Scientist: The target is a PASTA domain-containing protein from Arthrobacter, possibly just one domain of it: MAAAAPTAAAIIPATAVIPANVVGMNAEALDDELSLLGFKKVIYNSDTGKTVLLLSNWTVTGIDNAGAEQAVDKAVVVHVTK

The starting binder is a nanobody, numbered sequentially along its chain: EVQLVESGGGLVQPGGSLRLSCTTSTSLSSINYLGWYRQAPGKQRELVASIGRIISPQYADSMKGRFTISRDNARNTVFLEMNNLTTEDTAVYYCNARYLDGNKRVEEYWGQGTQVTVSS

Structure prediction before any mutation:
């Protein structure tokens, strides 16, 4: 007798909503919020091309796809300035 | 450890409304993220609405305009107001709480769920 096939629900990535209205936030604070929303990877791009190392030194200038529902495994792109 | 208790589910006719409540065992001010999720039979658990300490309320696209999340910190309770319900809203609704520990690790807790059934 064939057993019922298991549901593969655990394989499909969960989604979360990329927050809007984040311009002006400290980048470390936004990083904490993105983690709490479930996002697993965040890319920080600086307006000068400098390497972003200590997030608390940076201010958010934008976030790609603000307000969009996005898989948590997909990277979130955040733009920052000093 | 955070314990979450949902209430307010039940049977309702299409076009009806329900308010779900989730009471937490710890102060809402210490919880960084509160969310409502739902799971219909044969489907994955999906986001309905969430509210943070800093970030404004977020809603899954299909819920916008019909559902409202809110919280009452004094009563350690988060609410989900559901209006204009359809049979497609039938699911178990779960309360979820998250916070960052001292090592920036996300700790996550779930309630046991409350059934919402929309049927004529």
């Amino acid at each position: 007798m064939a057993a019922a096939a298991p549901t593969a629900a655990a394989i499909i990535p969960a989604t979360a909503v990329i927050p809007a209205n984040v311009v002006g936030m400290n980048a470390e604070a936004l990083d904490d919020e993105l983690s709490l929303l479930g996002f697993k990877k965040v890319i920080y791009n600086s307006d000068t091309g400098k390497t972003v190392l200590l997030l608390s030194n940076w201010t958010v200038t934008g976030i790609d796809n603000a307000g969009a529902e996005q898989a948590v495994d997909k990277a979130v792109v955040v733009h920052v300035t000093k | 450890e955070v314990q979450l208790v949902e209430s307010g589910g039940g049977l309702v006719q299409p076009g009806g409304s329900l308010r779900l409540s989730c009471t937490t065992s710890t102060s809402l001010s210490s919880i960084n993220y509160l969310g409502w999720y739902r799971q219909a039979p044969g489907k994955q658990r999906e986001l309905v609405a969430s509210i943070g300490r800093i970030i404004s309320p977020q809603y899954a696209d299909s819920m916008k305009g019909r559902f409202t999340i809110s919280r009452d910190n004094a009563r350690n309770t988060v609410f989900l107001e559901m209006n204009n319900l359809t049979t497609e809203d039938t699911a178990v609704y779960y309360c979820n709480a998250r916070y960052l520990d001292g090592n920036k690790r996300v700790e996550e807790y779930w309630g046991q769920g409350t059934q919402v059934t929309v049927s004529s």

Where do they meet?

Colleague: Mainly along the target's helix from Glu28 to Leu37, which mixes acidic side chains with leucines. The nanobody's CDR1 and CDR3 loops lie against it, while CDR2 also reaches the target's Val17, Pro19 and Met25. All structures and outcomes here are computed, and none has been confirmed by experiment.

Scientist: Weaker or stronger: the binder with N32S and L100Q?

Colleague: Much weaker, by prediction. Asn32 in CDR1 rests on the target's Leu36, and Leu100 in CDR3 on its Asp32 and Leu36. The mutant has no reliable placement, so lost nonpolar cover for that leucine is only a possible explanation.

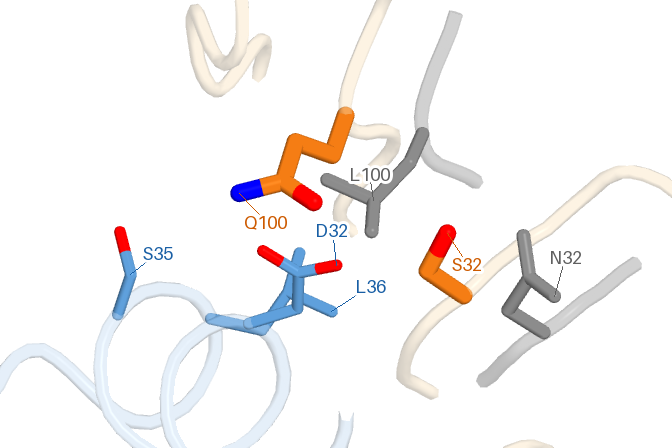
L100Q and N32S near target Asp32, Ser35 and Leu36, with old side chains gray, new ones orange and target residues blue. Throughout, dashed lines are the polar contacts of just the one model drawn; the discussion ignores those that don't recur across predictions.

Scientist: Would Y33V with S50G strengthen how the starting binder grips the target?

Colleague: No, the predicted grip weakens. Valine keeps Tyr33's contacts with target Leu36 and Leu37, but probably covers them less fully than a ring. Glycine gives up Ser50's faint touch on target Leu37, and the binder's Ile55 leaves target Glu33.

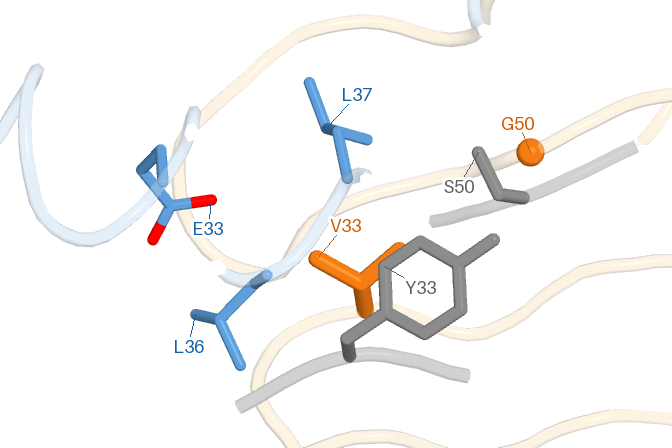
Y33V and S50G beside target Glu33, Leu36 and Leu37.

Scientist: Is the interaction likely to be reinforced by I55N, Y59V and V106Q?

Colleague: No, likely badly undermined. The binder's Ile55 sits against target Pro19, Met25 and Glu33, Val106 against target Ser35 and Leu36, and Tyr59 only grazes target Val17. Polar amides may suit the greasy spots poorly, but the mutant's modelled position is too uncertain to tell.

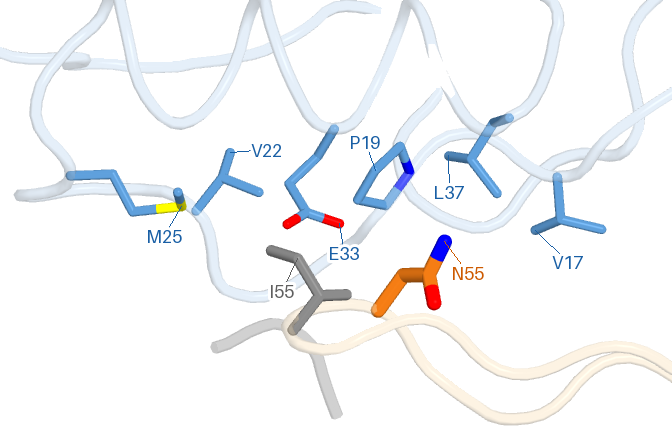
I55N among target Pro19, Met25, Glu33 and Leu37.

Scientist: I'm thinking about I54V and K104Y. Worth it?

Colleague: Probably not; binding is predicted to fall sharply, with no dependable complex. Valine shortens Ile54, which leans on target Glu33. Tyrosine removes the positive charge with which Lys104 forms salt bridges to target Glu28 and Asp32. Either could matter.

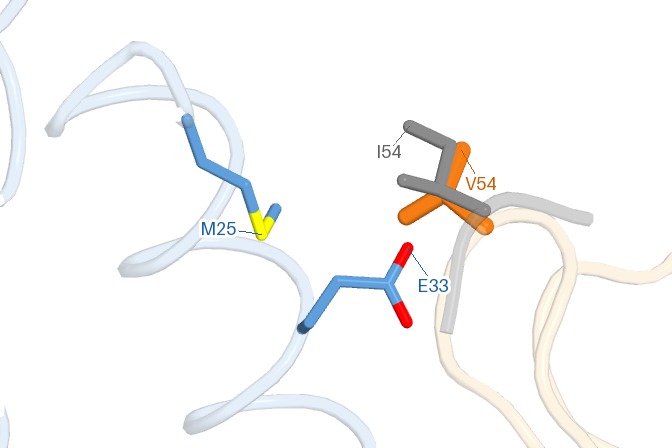
I54V next to target Met25 and Glu33.

Scientist: Does N32S with Y33F hurt binding?

Colleague: Yes, it is predicted to hurt. The binder's Ser32 still meets target Leu36, as asparagine does. Phe33, lacking tyrosine's hydroxyl, keeps target Leu37 but loses Leu36, so thinner packing on the helix may be the cost.

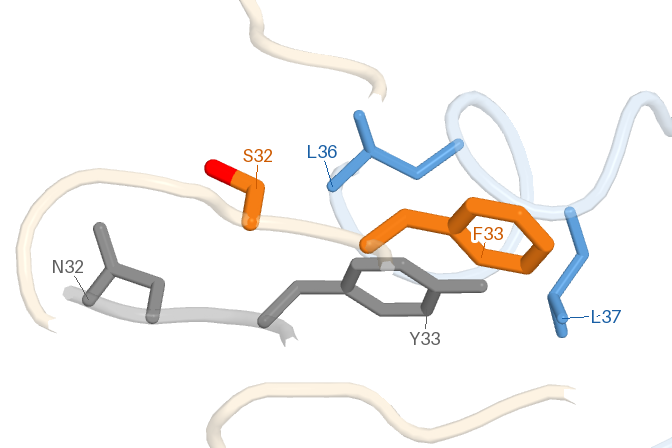
Y33F and N32S by target Leu36 and Leu37.

Scientist: Do N32L and I54H make this binder stickier?

Colleague: No, less sticky in the model. The binder's Leu32 keeps the contact with target Leu36. His54 trades isoleucine's packing on target Glu33 for a backbone hydrogen bond, and the binder's Arg53 gains one too. Those bonds may not repay the lost packing. The starting sequence is still the best design so far.

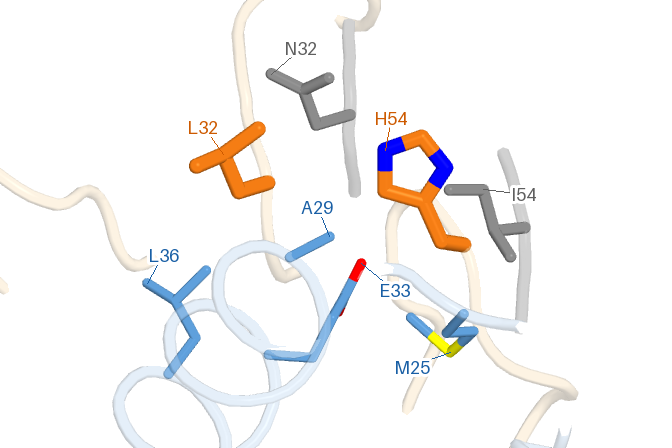
I54H and N32L with target Met25, Glu33 and Leu36.

Scientist: Weaker or stronger with I54H and L100W?

Colleague: Far weaker, as computed, and without a credible binding arrangement. Histidine again replaces the isoleucine on target Glu33, and tryptophan may be too bulky for Leu100's place on target Asp32 and Leu36.

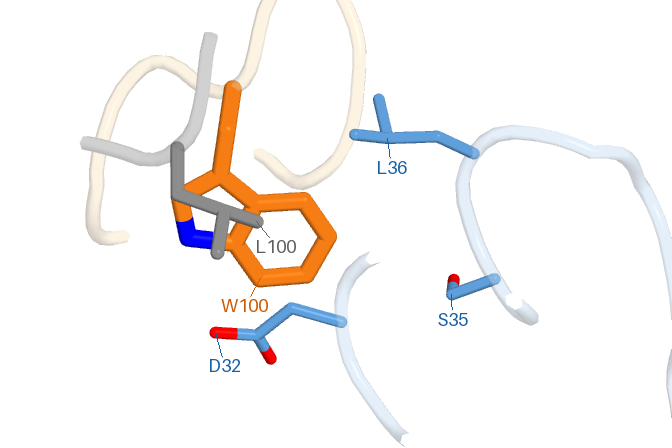
L100W near target Asp32, Ser35 and Leu36.

Scientist: Would Y99F and V106I strengthen the grip?

Colleague: Yes, predicted binding strengthens. In CDR3, Phe99 only brushes target Leu36, as tyrosine does, and Ile106 keeps valine's contacts with target Ser35 and Leu36. Its extra carbon may fill that space better, though the two mutations can't be separated. Both carry forward in the best design so far.

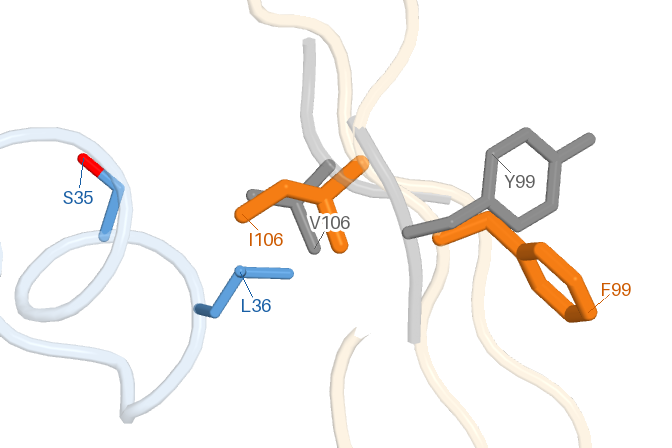
V106I and Y99F beside target Ser35 and Leu36.

Scientist: Are I54V and Q58K likely to reinforce that interaction?

Colleague: No, they likely undermine it severely. The binder's Ile54 now touches target Met25 as well as Glu33, and Gln58 lies on target Val17 and Pro19. A shorter side chain at the first spot or a charge at the second could fit poorly, but no trustworthy complex emerges to show which.

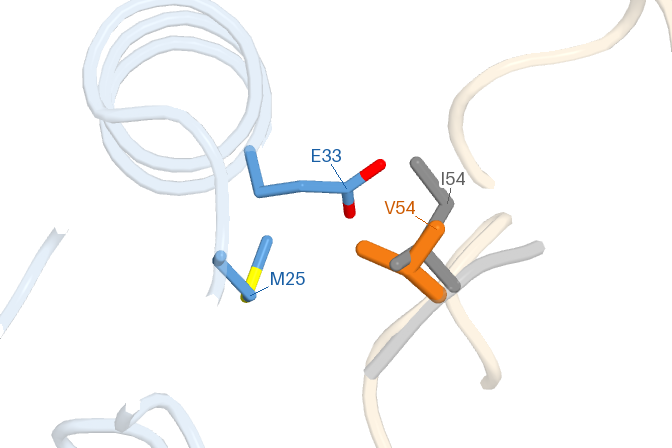
I54V facing target Met25 and Glu33.

Scientist: What about Y59L with F99H? Worth it?

Colleague: Probably not; a drop in binding is predicted. Before and after, the binder's position 59 just skims target Val17 and position 99 skims target Leu36. The contacts don't explain this loss.

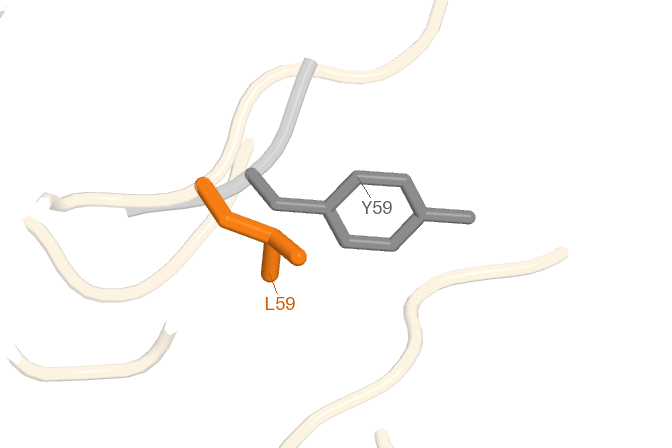
Y59L, with no target residue close enough to be drawn.

Scientist: Do I54G and I55V hurt binding?

Colleague: Yes, according to the prediction. Between them, these CDR2 isoleucines cover target Pro19, Met25, Glu33 and Leu37. Neither smaller replacement keeps a steady contact, and the binder's Gln58 also leaves target Pro19. The loop seems to need longer side chains to reach this surface.

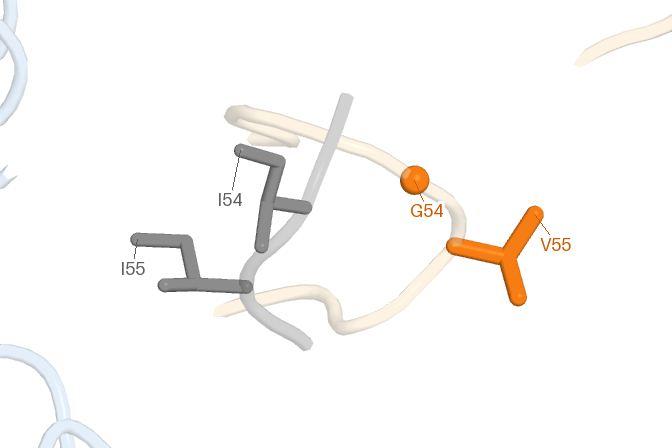
I55V and I54G, with the old binder laid onto the new pose and no target residue close enough to be drawn.

Scientist: Do I54L and G102R make it stickier?

Colleague: Yes, it is predicted to be stickier. The binder's Leu54 keeps the packing on target Met25 and Glu33 and adds a backbone hydrogen bond to Glu33. Leucine, branching farther from the backbone, may allow both together. Position 102 in CDR3 has no steady contact either way, though arginine could help near an acidic target. This pair joins the best design so far.

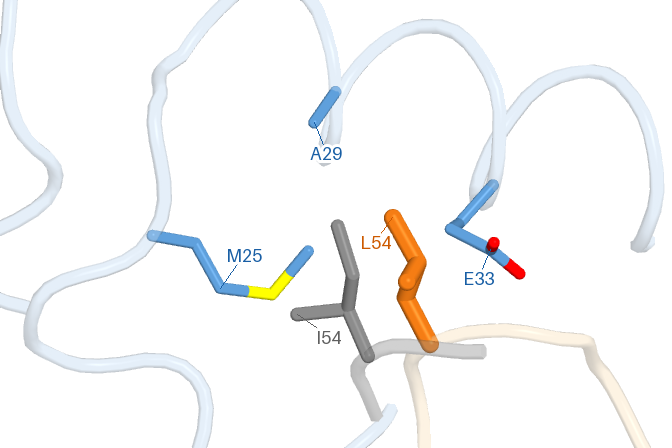
I54L against target Met25, Ala29 and Glu33.

Scientist: Weaker or stronger with Y33F, R53Y and Q58I?

Colleague: Weaker is the prediction. The binder's Phe33 keeps target Leu36 and Leu37, Tyr53 turns a faint touch on target Glu33 into a backbone hydrogen bond, and Ile58 adds target Leu37 to Val17 and Pro19. But the binder's Leu54 stops packing on target Glu33, and its framework Asp61 loses a backbone hydrogen bond to target Glu69. Those losses may outweigh the gains.

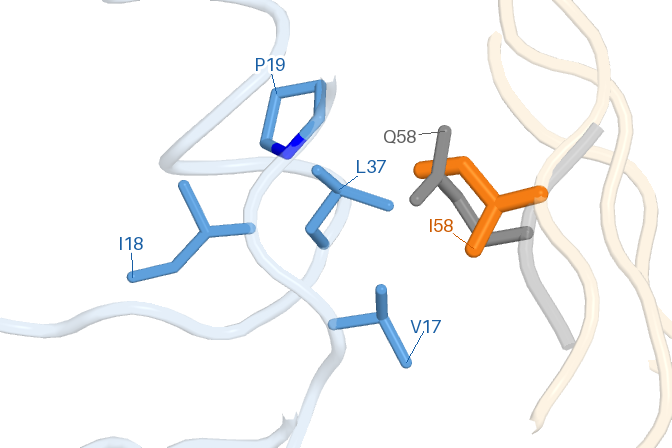
Q58I among target Val17, Pro19 and Leu37.

Scientist: Would Q58E and I106F strengthen the grip?

Colleague: No, the modelled grip weakens greatly. The binder's Glu58 keeps glutamine's packing and adds a hydrogen bond to the backbone of target Ala20, but Phe106 holds only target Leu36, losing Ser35. The binder's Lys104 swaps target Glu28 for Asp31, and its Asp61 loses the bond to target Glu69. The ring may displace CDR3, and extra negative charge may be unwelcome.

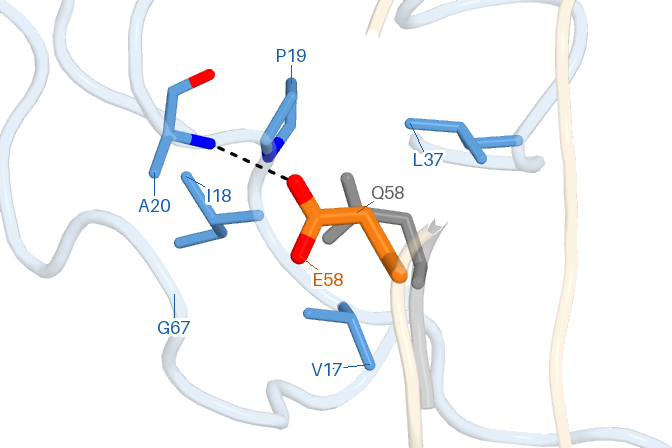
Q58E near target Val17, Pro19 and Ala20.

Scientist: Are G52F and L100V likely to reinforce the interaction?

Colleague: No, it is likely to suffer heavily. The binder's Gly52 hardly reaches target Glu33, whereas phenylalanine lands on target Leu36 and Leu37. Val100 keeps target Leu36 but loses Asp32. The whole binder shifts, with Tyr33 leaving target Leu37 and Leu54 losing its hydrogen bond. Crowding by the ring or valine's short reach could be responsible.

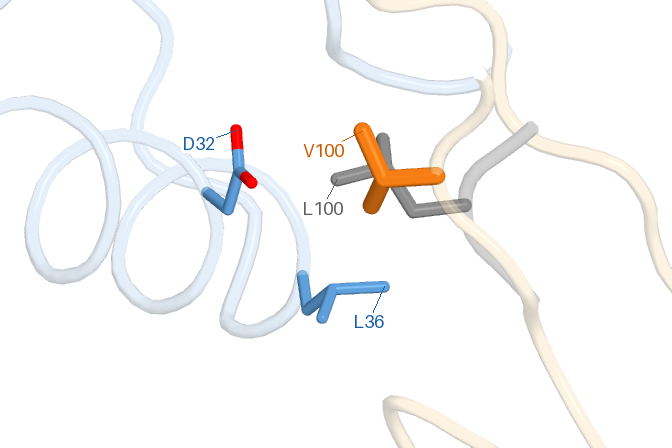
L100V beside target Asp32 and Leu36.

Scientist: Is F99E with L100Q worth it?

Colleague: Probably not; binding is expected to fall. The binder's Glu99 stays marginal to target Leu36, like phenylalanine, but brings negative charge toward an acidic helix. Gln100 keeps target Asp32 and loses Leu36, suggesting that a polar amide can't replace leucine's hydrophobic contact.

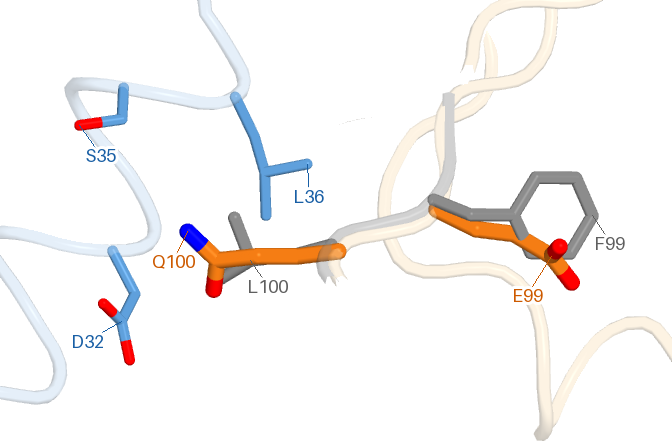
L100Q and F99E by target Asp32, Ser35 and Leu36.

Scientist: Do G52L, D101R and E107D hurt binding?

Colleague: No, they are predicted to help. Where glycine offers no side chain, the binder's Leu52 packs against target Glu33, Leu36 and Leu37, plausibly filling a gap. Its framework Gln44 also regains target Ile12. Positions 101 and 107 in CDR3 make no steady contact before or after, although D101R may improve long-range attraction. The credit is shared, and all three enter the best design so far.

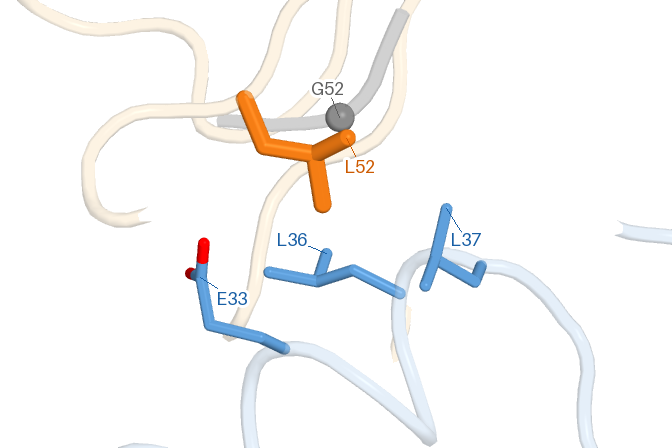
G52L against target Glu33, Leu36 and Leu37.

Scientist: Do Q58Y and L100I make it stickier?

Colleague: No, much less sticky, by prediction. The binder's Tyr58 keeps target Val17, and Ile100 keeps target Asp32 and Leu36. Yet the binder moves, and its Leu54 and Asp61 lose their backbone hydrogen bonds to target Glu33 and Glu69. Altered side-chain shapes may change its seating even while their partners stay the same.

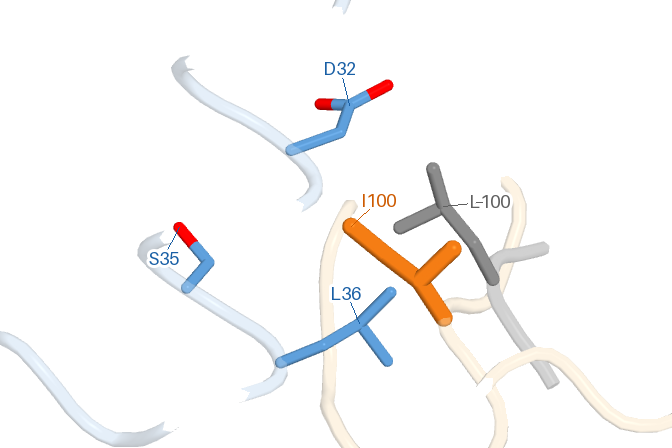
L100I near target Asp32, Ser35 and Leu36.

Scientist: Weaker or stronger with Y33W and I55L?

Colleague: Predicted to be far weaker. The binder's Trp33 still meets target Leu36 and Leu37, but Leu55 loses target Leu37 while keeping Pro19, Met25 and Glu33. The binder's Leu52 and Leu54 lose their packing and hydrogen bond, respectively, with target Glu33. The larger ring or the changed branching may unsettle CDR2.

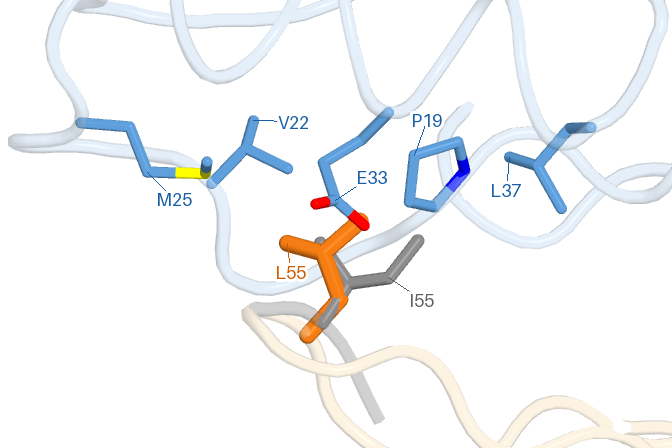
I55L among target Pro19, Met25, Glu33 and Leu37.

Scientist: Which design is best overall?

Colleague: The one carrying G52L, I54L, Y99F, D101R, G102R, V106I and E107D. Its interface is modelled confidently, and its predicted binding is far better than the start's. Its sequence is: EVQLVESGGGLVQPGGSLRLSCTTSTSLSSINYLGWYRQAPGKQRELVASILRLISPQYADSMKGRFTISRDNARNTVFLEMNNLTTEDTAVYYCNARFLRRNKRIDEYWGQGTQVTVSS

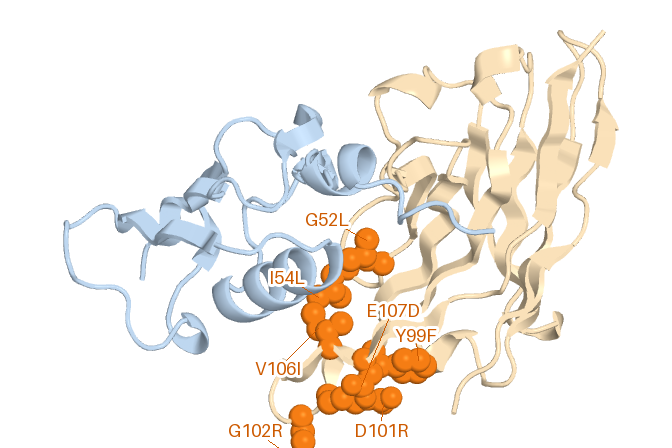
The final complex, with the target pale blue, the binder pale orange and side chains that differ from the start as orange spheres.

Scientist: So what does this target want from a binder?

Colleague: The predictions favor close-fitting hydrophobic cover for its Leu36 and Leu37 and the neighboring Pro19 and Met25. On the binder, that means Leu52, Leu54 and Ile55 in CDR2, Leu100 and Ile106 in CDR3, and Tyr33 beside Asn32 in CDR1.

Polar contacts surround that core. The binder's Lys104 pairs with target Glu28 and Asp32, Arg98 hydrogen-bonds to the backbone of target Leu36, and Leu54 has its backbone bond with target Glu33. At the edges, the binder's Gln44, Gln58 and Asp61 meet target Ile12, Val17 and Glu69, the last pair despite their like charges. Extra positive charge in CDR3 appears compatible with this acidic surface.

The predictions disfavor shrinking the binder's positions 54 and 55, putting polar side chains at 55, 100 or 106, and placing large rings at 52, 100 or 106. Every design replacing its Tyr33, Ile55, Gln58 or Leu100 fares worse, even with similar residues. Since the mutations always come in groups, these preferences are inferences, but they suggest that shape matters as much as hydrophobicity.